Researcher: A lone tryptophan sits in a loop at the edge of a mostly helical site on our target, a DUF5082 domain-containing protein. The binder is a 69-residue minibinder with two helices.

Target: MSGAIIGYTTALYSLKADISIKKEQIIELSMCRKEIKEAKSTLADANKKMTYPYLTSHTWFGHLADTFDDIREEMASASQEIKGVQLTNLVNRIDEKISDLKSEIHSLEHEIHSVERKIEKEKQKQLEEKRGKSHE

Starting binder: SILDALNRWLDKTEDYIAEIEDALREIRDDDDDDDDDDDDEERERLLEEALENNEETADDLRDVIAVLQ

A model of the two together, with the target as the first chain:
Amino acid sequence: MSGAIIGYTTALYSLKADISIKKEQIIELSMCRKEIKEAKSTLADANKKMTYPYLTSHTWFGHLADTFDDIREEMASASQEIKGVQLTNLVNRIDEKISDLKSEIHSLEHEIHSVERKIEKEKQKQLEEKRGKSHE
Amino acid sequence: SILDALNRWLDKTEDYIAEIEDALREIRDDDDDDDDDDDDEERERLLEEALENNEETADDLRDVIAVLQ
């Protein structure tokens, strides 16, 4: 068995190991993405629950109703800072990284195919050399 | 940052809980003579429901903050 085949086989192992690492990174990012989307749902539910029931004034809640309204407005303001762009931007950045990793995997798969063809060509060359030696 | 905004929301939710608890304490501490006010039972019910909902909100905010830290 030639040193060329050993070299190609070592390169193939390294390429496959690189792919495995990148696939693990995609799994980790996908789990993080899921957690962030679940957090968005949790925060939407929290925003709905924090306003119910309204502790509003009729005659019985006078100055307390004003205090409750002020605090509810502050909670809504803080909640609004989160809802819009921040979580969506985070998910978008995760999706971009996943797309980049998938592109890198496709490139590595292309290299693996090239190395596999070189292994096949070298094996066929060595087989023909053995046939030629048998006729001598 | 998103963590700063989440902590502000949590801080204000805790303020709301404290105000609700103070209002409940005033209704429940009645050495005063205003025991014919049926609206105090409705106020107590509303305060207890708001308290429960906002305690759940605070717990949910703490969970999200922990995920994002």
């Amino acid at each position: 068995m030639s040193g060329a085949i050993i070299g190609y086989t070592t390169a193939l192992y390294s390429l496959k190991a690189d792919i495995s690492i990148k696939k693990e990174q995609i799994i980790e990012l996908s789990m993080c993405r899921k957690e962030i989307k679940e957090a968005k749902s949790t925060l939407a539910d929290a925003n709905k629950k924090m306003t119910y029931p309204y502790l509003t004034s009729h005659t019985w809640f006078g100055h307390l109703a004003d205090t409750f309204d002020d605090i509810r407005e502050e909670m809504a303001s803080a909640s609004q800072e989160i809802k819009g762009v921040q979580l969506t931007n985070l998910v978008n950045r995760i999706d971009e990284k996943i797309s980049d990793l998938k592109s890198e995997i496709h490139s590595l798969e292309h290299e693996i195919h090239s190395v596999e063809r070189k292994i096949e060509k070298e094996k066929q060359k060595q087989l023909e050399e053995k046939r030629g030696k048998s006729h001598e | 940052s998103i963590l700063d905004a989440l902590n502000r929301w949590l801080d204000k939710t805790e303020d709301y809980i404290a105000e609700i608890e103070d209002a409940l304490r005033e209704i429940r501490d009645d050495d005063d003579d205003d025991d014919d006010d049926d609206d105090d039972e409705e106020r107590e019910r509303l305060l207890e429901e708001a308290l429960e909902n906002n305690e759940e909100t605070a717990d949910d905010l703490r969970d999200v903050i922990a995920v994002l830290q």

How do they meet?

Modeller: The structures and the shifts in binding are all computed, and none is measured. On the binder's first helix, W9 nestles among target residues including M50, M75 and I82, while Y16 lies against target F68 and I71. The second helix runs from target W60 past K49 to A39. Each round changes the best binder so far, the template.

Researcher: Do I2T, L6K, Y16R and I20M strengthen binding?

Modeller: No, predicted binding gets far weaker. In the template, binder L6 rests on target L43 and I82, I2 on target L87, and Y16 and I20 on target L55. The variant has no reliable pose, but placing charges against such greasy surfaces is plausibly costly.

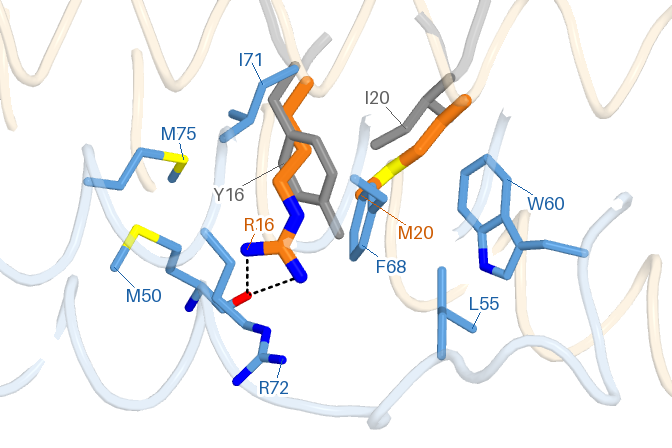
Y16R and I20M near target L55, F68 and I71, with old side chains gray, new ones orange and target residues blue. The close-ups each come from a single predicted structure, whose polar contacts are dashed; the text goes by what most predictions agree on, which may be fewer bonds.

Researcher: Assume E49R, T57M and D60E are introduced. Is binding predicted to drop?

Modeller: No, it's predicted to stay level, so the template stands. Binder M57 reaches target M50 and M75, and binder E60 forms a salt bridge with target K49. However, E60 also approaches the negative target D45, and binder position 49 loses target Y52. Gains and losses may cancel.

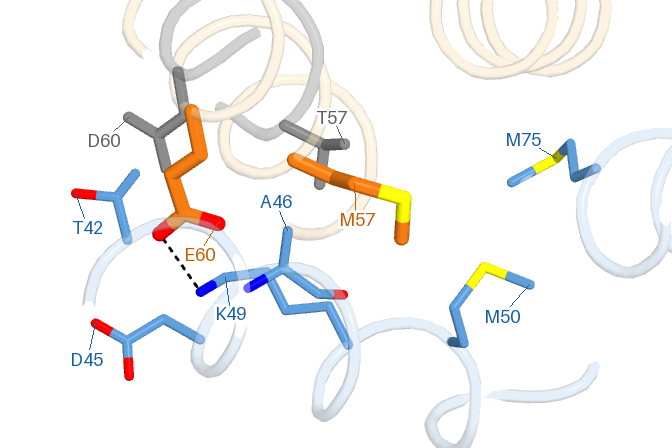
D60E and T57M beside target D45, K49 and M50.

Researcher: If we make R8E, D37F, R43Y and T57M, do we lose affinity?

Modeller: Yes, predicted affinity falls. Binder R8 pairs with target E81, and binder R43 leans on target W60. The new arrangement is uncertain, though a glutamate at position 8 could turn attraction into repulsion.

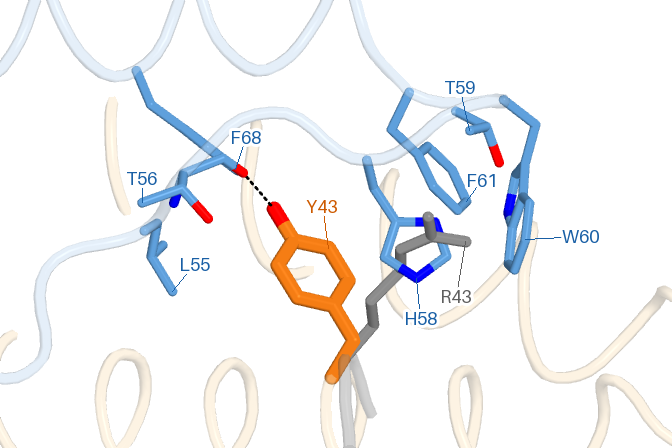
R43Y beside target T59, W60 and F61.

Researcher: Is the K12F, N53F, N54V variant a stronger binder than the template, or a weaker one?

Modeller: A weaker one, by prediction, with no dependable pose. Binder K12 forms a salt bridge with target E74, N53 hydrogen-bonds to the target's Y52 backbone, and N54 touches target M50. Phenylalanine side chains can supply neither polar link, which may explain the loss.

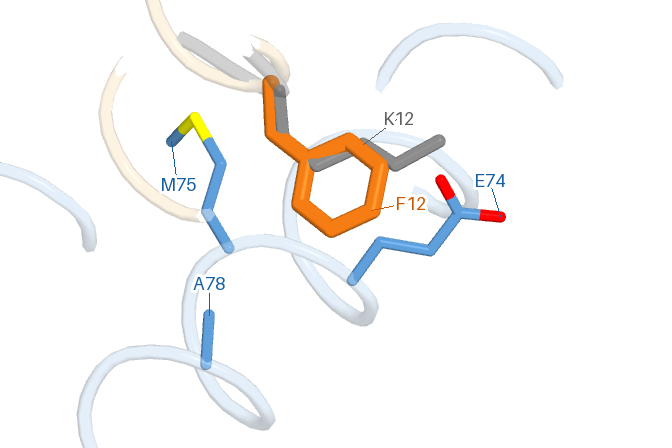
K12F near target E74, M75 and A78.

Researcher: Do N53G, D60N and L68D improve binding?

Modeller: No, modelled binding gets much weaker, and the new contacts are unclear. Binder D60 originally rests on target T42, and asparagine is similar in size. Likelier costs are glycine loosening the second helix and aspartate bringing charge near target I36.

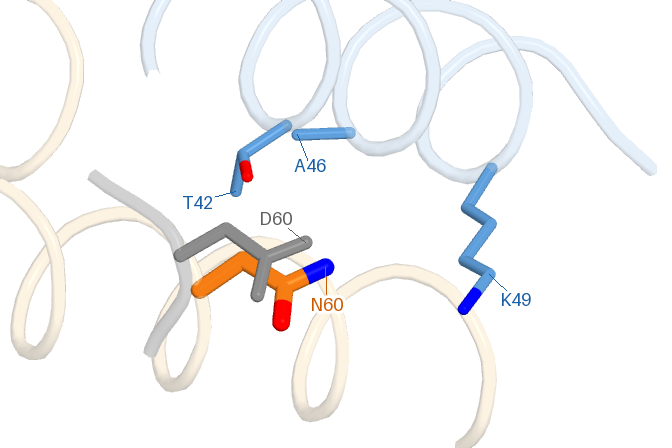
D60N near target T42, A46 and K49.

Researcher: Suppose we introduce Y16E, L46A, E49R and N53H. Does binding drop?

Modeller: Yes, it's predicted to drop sharply. Binder L46, E49 and N53 line the target's Y52–P53 loop segment. Without a trustworthy pose, I can only infer that disturbing them while putting an acid near target F68 weakens both helices' hold.

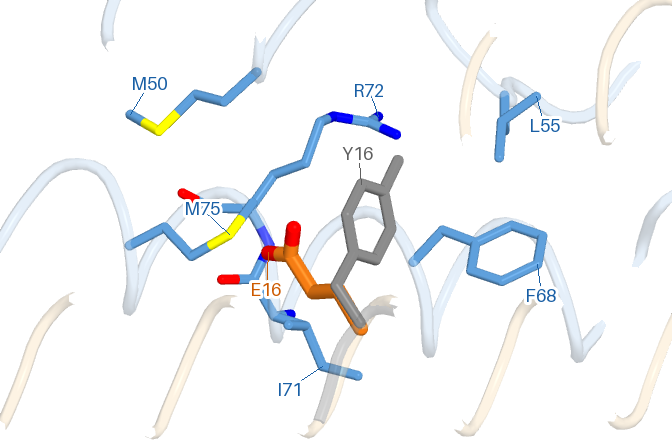
Y16E, laid onto the template's pose, near target F68, I71 and R72.

Researcher: With A5Y, W9Y and Y16G, do we lose affinity?

Modeller: Yes, computed affinity falls, and the binder's placement is unresolved. Tyrosine may fill W9's pocket less fully, while at position 5 it could crowd target I82. Glycine removes the ring lying on target F68 and may destabilize the first helix.

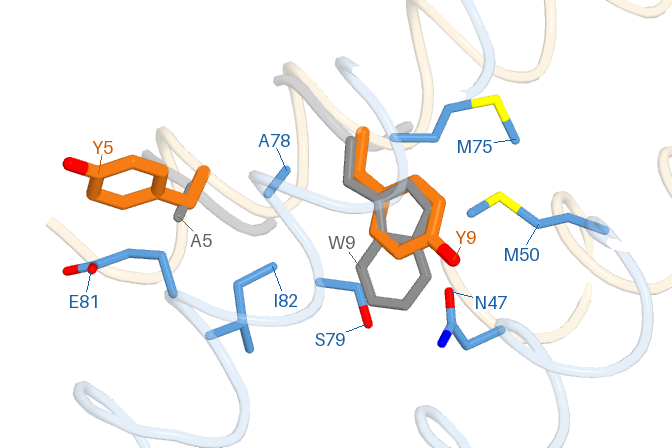
W9Y and A5Y among target M50, M75 and I82.

Researcher: Which describes T13I, D39L, N53T and V67R together, stronger or weaker?

Modeller: Neither; predicted binding is equivalent, and the template stays. Binder T53 keeps the bond to the target's Y52 backbone, I13 meets target M75, and R67 pairs with target E35 and E38. Possibly offsetting this, binder W9 loses target M75, and T57 loses its bond to target A46.

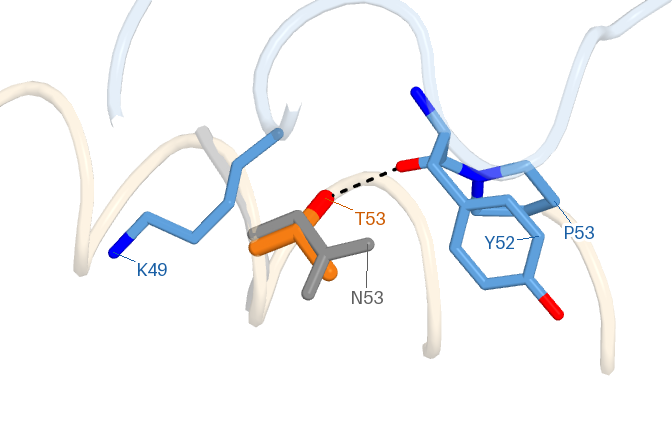
N53T beside target K49, Y52 and P53.

Researcher: Do L6N, Y16F, L61F and V64A strengthen binding?

Modeller: No, it's predicted to get far weaker. Binder L6, V64 and, marginally, L61 all touch target L43, so these changes may spoil a shared hydrophobic patch. Y16F also removes a hydroxyl that can bond to target R72. No reliable pose settles the cause.

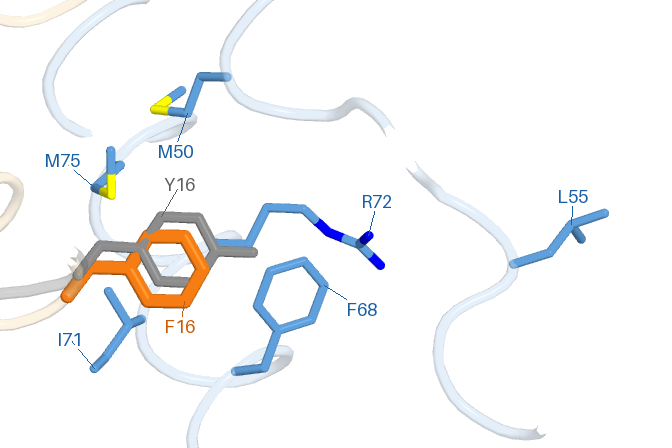
Y16F among target F68, I71 and R72.

Researcher: Assume Y16W, L47I, E49M and T57E. Is binding expected to drop?

Modeller: Yes, a large drop is expected, with uncertain geometry. Binder Y16 and L47 share target L55 and F68, where a larger ring and different branching may fit poorly. T57E could also bury a charge against target A46.

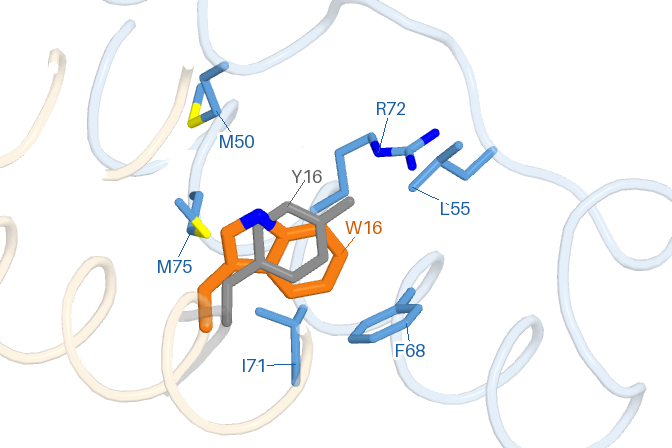
Y16W near target L55, F68 and M75.

Researcher: If we make E19T, E49A and N54A, do we lose affinity?

Modeller: No, we gain predicted affinity, and all three changes enter the template. Binder T19 keeps target F68 and I71, A49 keeps target P53, and A54 has no steady partner. Contacts are mainly lost, so they don't explain the gain. Removing acids beside nonpolar surfaces may make burial easier.

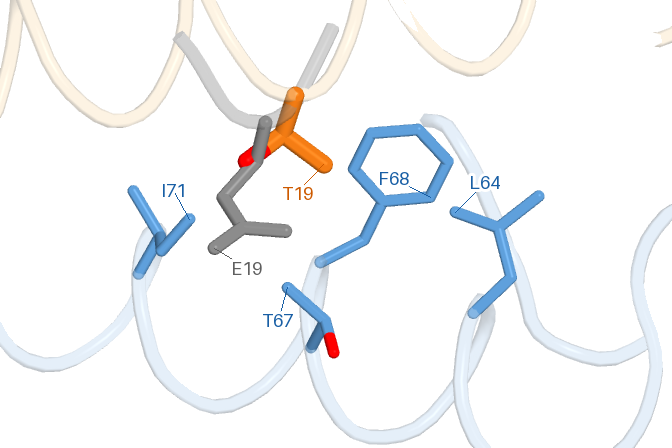
E19T beside target T67, F68 and I71.

Researcher: Is the W9H, N53T variant stronger or weaker than this template?

Modeller: Far weaker in the prediction, with no settled pose. Binder W9 spans target M50, M75 and I82, and the smaller, more polar histidine probably cannot replace it. N53T appears in an earlier neutral round, so suspicion falls on W9H, though it isn't isolated.

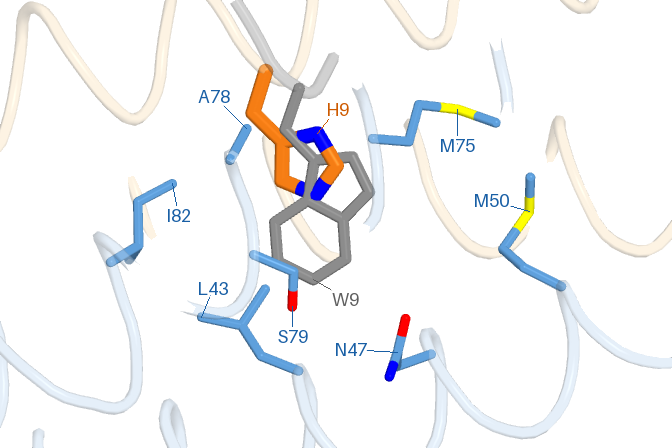
W9H among target M50, M75 and I82.

Researcher: Do D15I, T19M and T57F tighten binding?

Modeller: No, predicted binding gets weaker. Each adds contact: I15 with target I71, M19 with target W60, and F57 with target A46 and M50. Yet binder W9 loses those last two partners, and binder L6 loses target L43. The phenylalanine may compete with W9 for space.

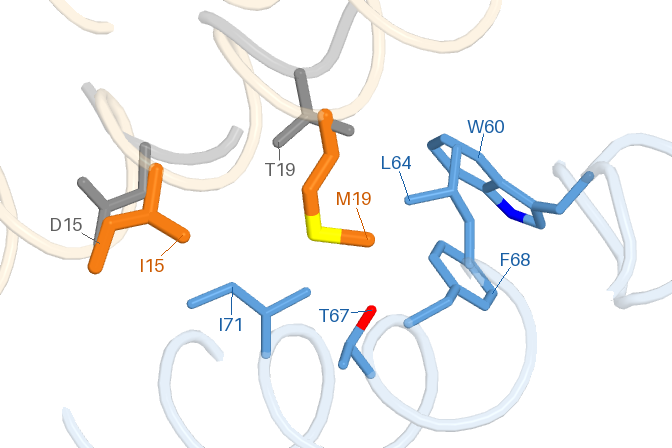
T19M and D15I near target W60, F68 and I71.

Researcher: Suppose A49L and T57S go in. Does binding drop?

Modeller: No, it's predicted to stay level, and neither is kept. Binder L49 reaches target Y52, and S57 hydrogen-bonds to the target's A46 backbone. Binder R8 loses its salt bridge with target E81, and W9 loses target M50, perhaps balancing those gains.

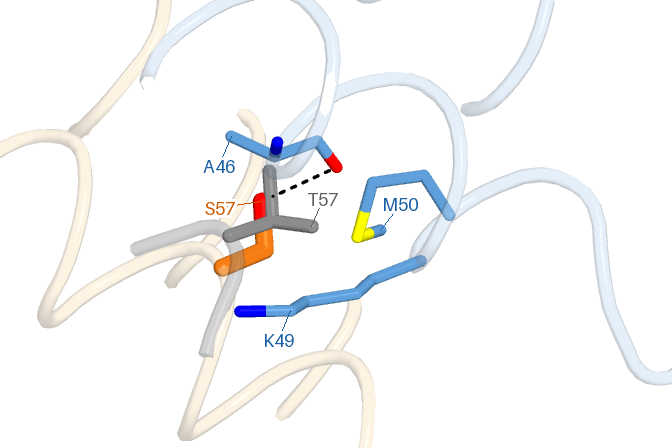
T57S beside target A46, K49 and M50.

Researcher: If we make A5P and A54H, does affinity suffer?

Modeller: No, predicted affinity rises, and both join the template. Binder P5 keeps alanine's contacts with target E81 and I82, near the helix's start, where proline is more easily tolerated. Binder H54 now reaches target M75, possibly filling a gap, and binder Y16 regains its bond to target R72. Neither change can take sole credit.

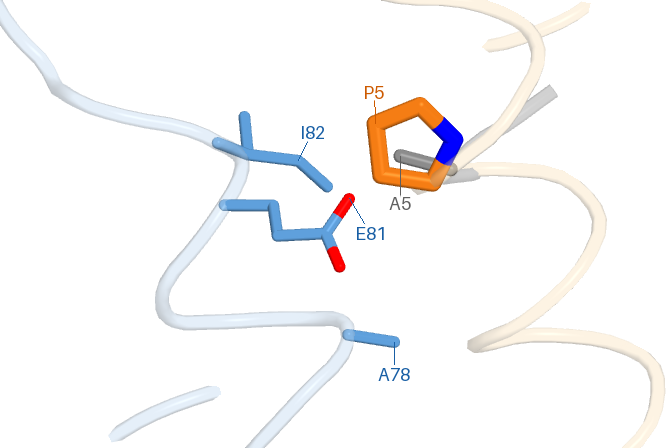
A5P near target A78, E81 and I82.

Researcher: Do I2L, T13S, Y16I and E56K give a stronger binder or a weaker one?

Modeller: A much weaker one, as modelled. Binder L2 and S13 keep similar contacts, but I16 loses target L55 and R72. E56K breaks the salt bridge with target K49 and reverses the charge, a plausible contributor.

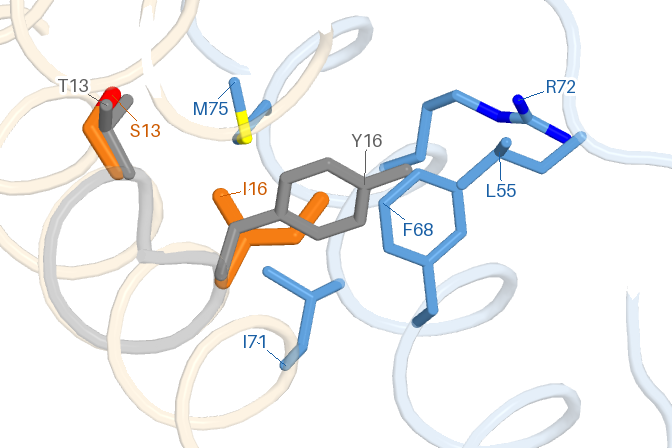
Y16I and T13S near target F68, I71 and M75.

Researcher: Do I2L, T19M and E56D strengthen binding?

Modeller: No, computed binding gets weaker. Binder M19 spreads onto target W60, L64 and T67, but L2 loses target I82. Binder D56 only grazes target K49, suggesting that aspartate is too short to hold the salt bridge.

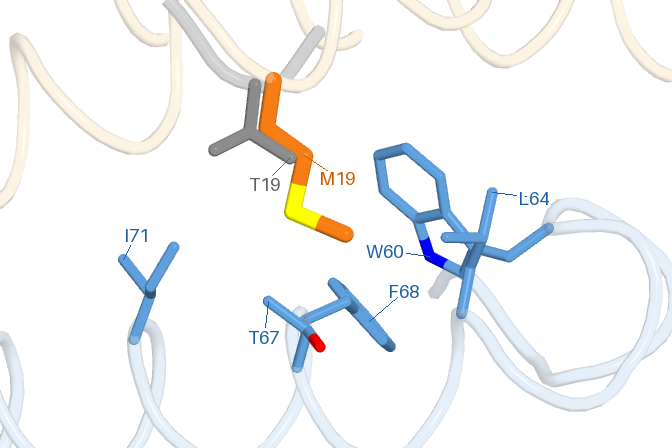
T19M among target W60, L64, T67 and F68.

Researcher: Assume T13W, A50Y, N53Y and E56D. Is binding predicted to drop?

Modeller: Yes, it's predicted to drop steeply. Binder A50 and N53 sit against the target's Y52–P53 segment, and T13 skims target M75. Large rings may not fit there, and the acid facing target K49 is shortened again, but the pose is too uncertain to tell.

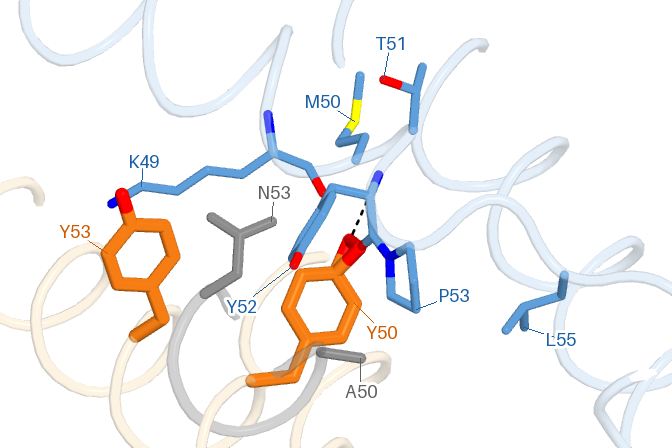
A50Y and N53Y beside target K49, Y52 and P53.

Researcher: If we make Y16A, T57V, D60Q and L68F, do we lose affinity?

Modeller: No, we gain it in the prediction, and this becomes the template. Binder V57 settles against target A46, K49 and M50. Q60 replaces an acid and hydrogen-bonds to target D45, while binder F68 covers target I36 and A39. Binder A16 gives up target L55, I71 and R72 but still touches target F68 and M75. A better seated second helix may compensate, or the small alanine may let the first helix settle closer.

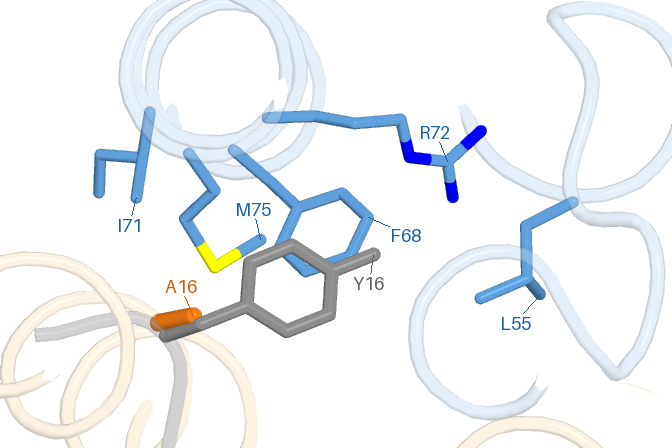
Y16A near target F68, I71 and M75.

Researcher: Which design is best overall?

Modeller: This one, predicted to bind far better than the start. It carries A5P, Y16A, E19T, E49A, N54H, T57V, D60Q and L68F.

Final binder: SILDPLNRWLDKTEDAIATIEDALREIRDDDDDDDDDDDDEERERLLEAALENHEEVADQLRDVIAVFQ

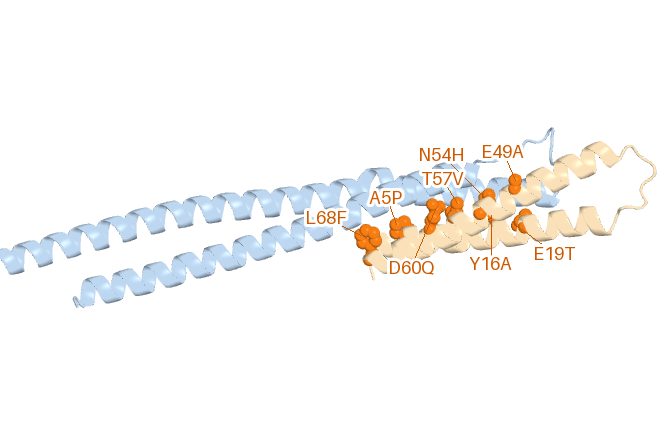
The final complex, with the target pale blue, the binder pale orange and side chains that differ from the start as orange spheres.

Researcher: What does this target want from a binder?

Modeller: The predictions favor a tryptophan at binder position 9, held among target M50, M75 and I82, with hydrophobic I2, L6 and V64 covering the surface nearby. Polar links border this core: binder R8 to target E81, K12 to target E74, E56 to target K49, and N53 to the target's Y52 backbone.

They also favor compact, uncharged residues at binder positions 19, 49 and 57, with proline at 5, histidine at 54, glutamine at 60 and phenylalanine at 68. Position 16 needs no ring in the final setting, although every other replacement there belongs to a losing variant.

Since the changes come in groups, these preferences are inferences. The predictions argue against shrinking W9, making position 6 polar, shortening or reversing E56, and putting large rings at 50 or 53. Extra contact alone is a poor guide, especially when it comes at the expense of W9 or a salt bridge.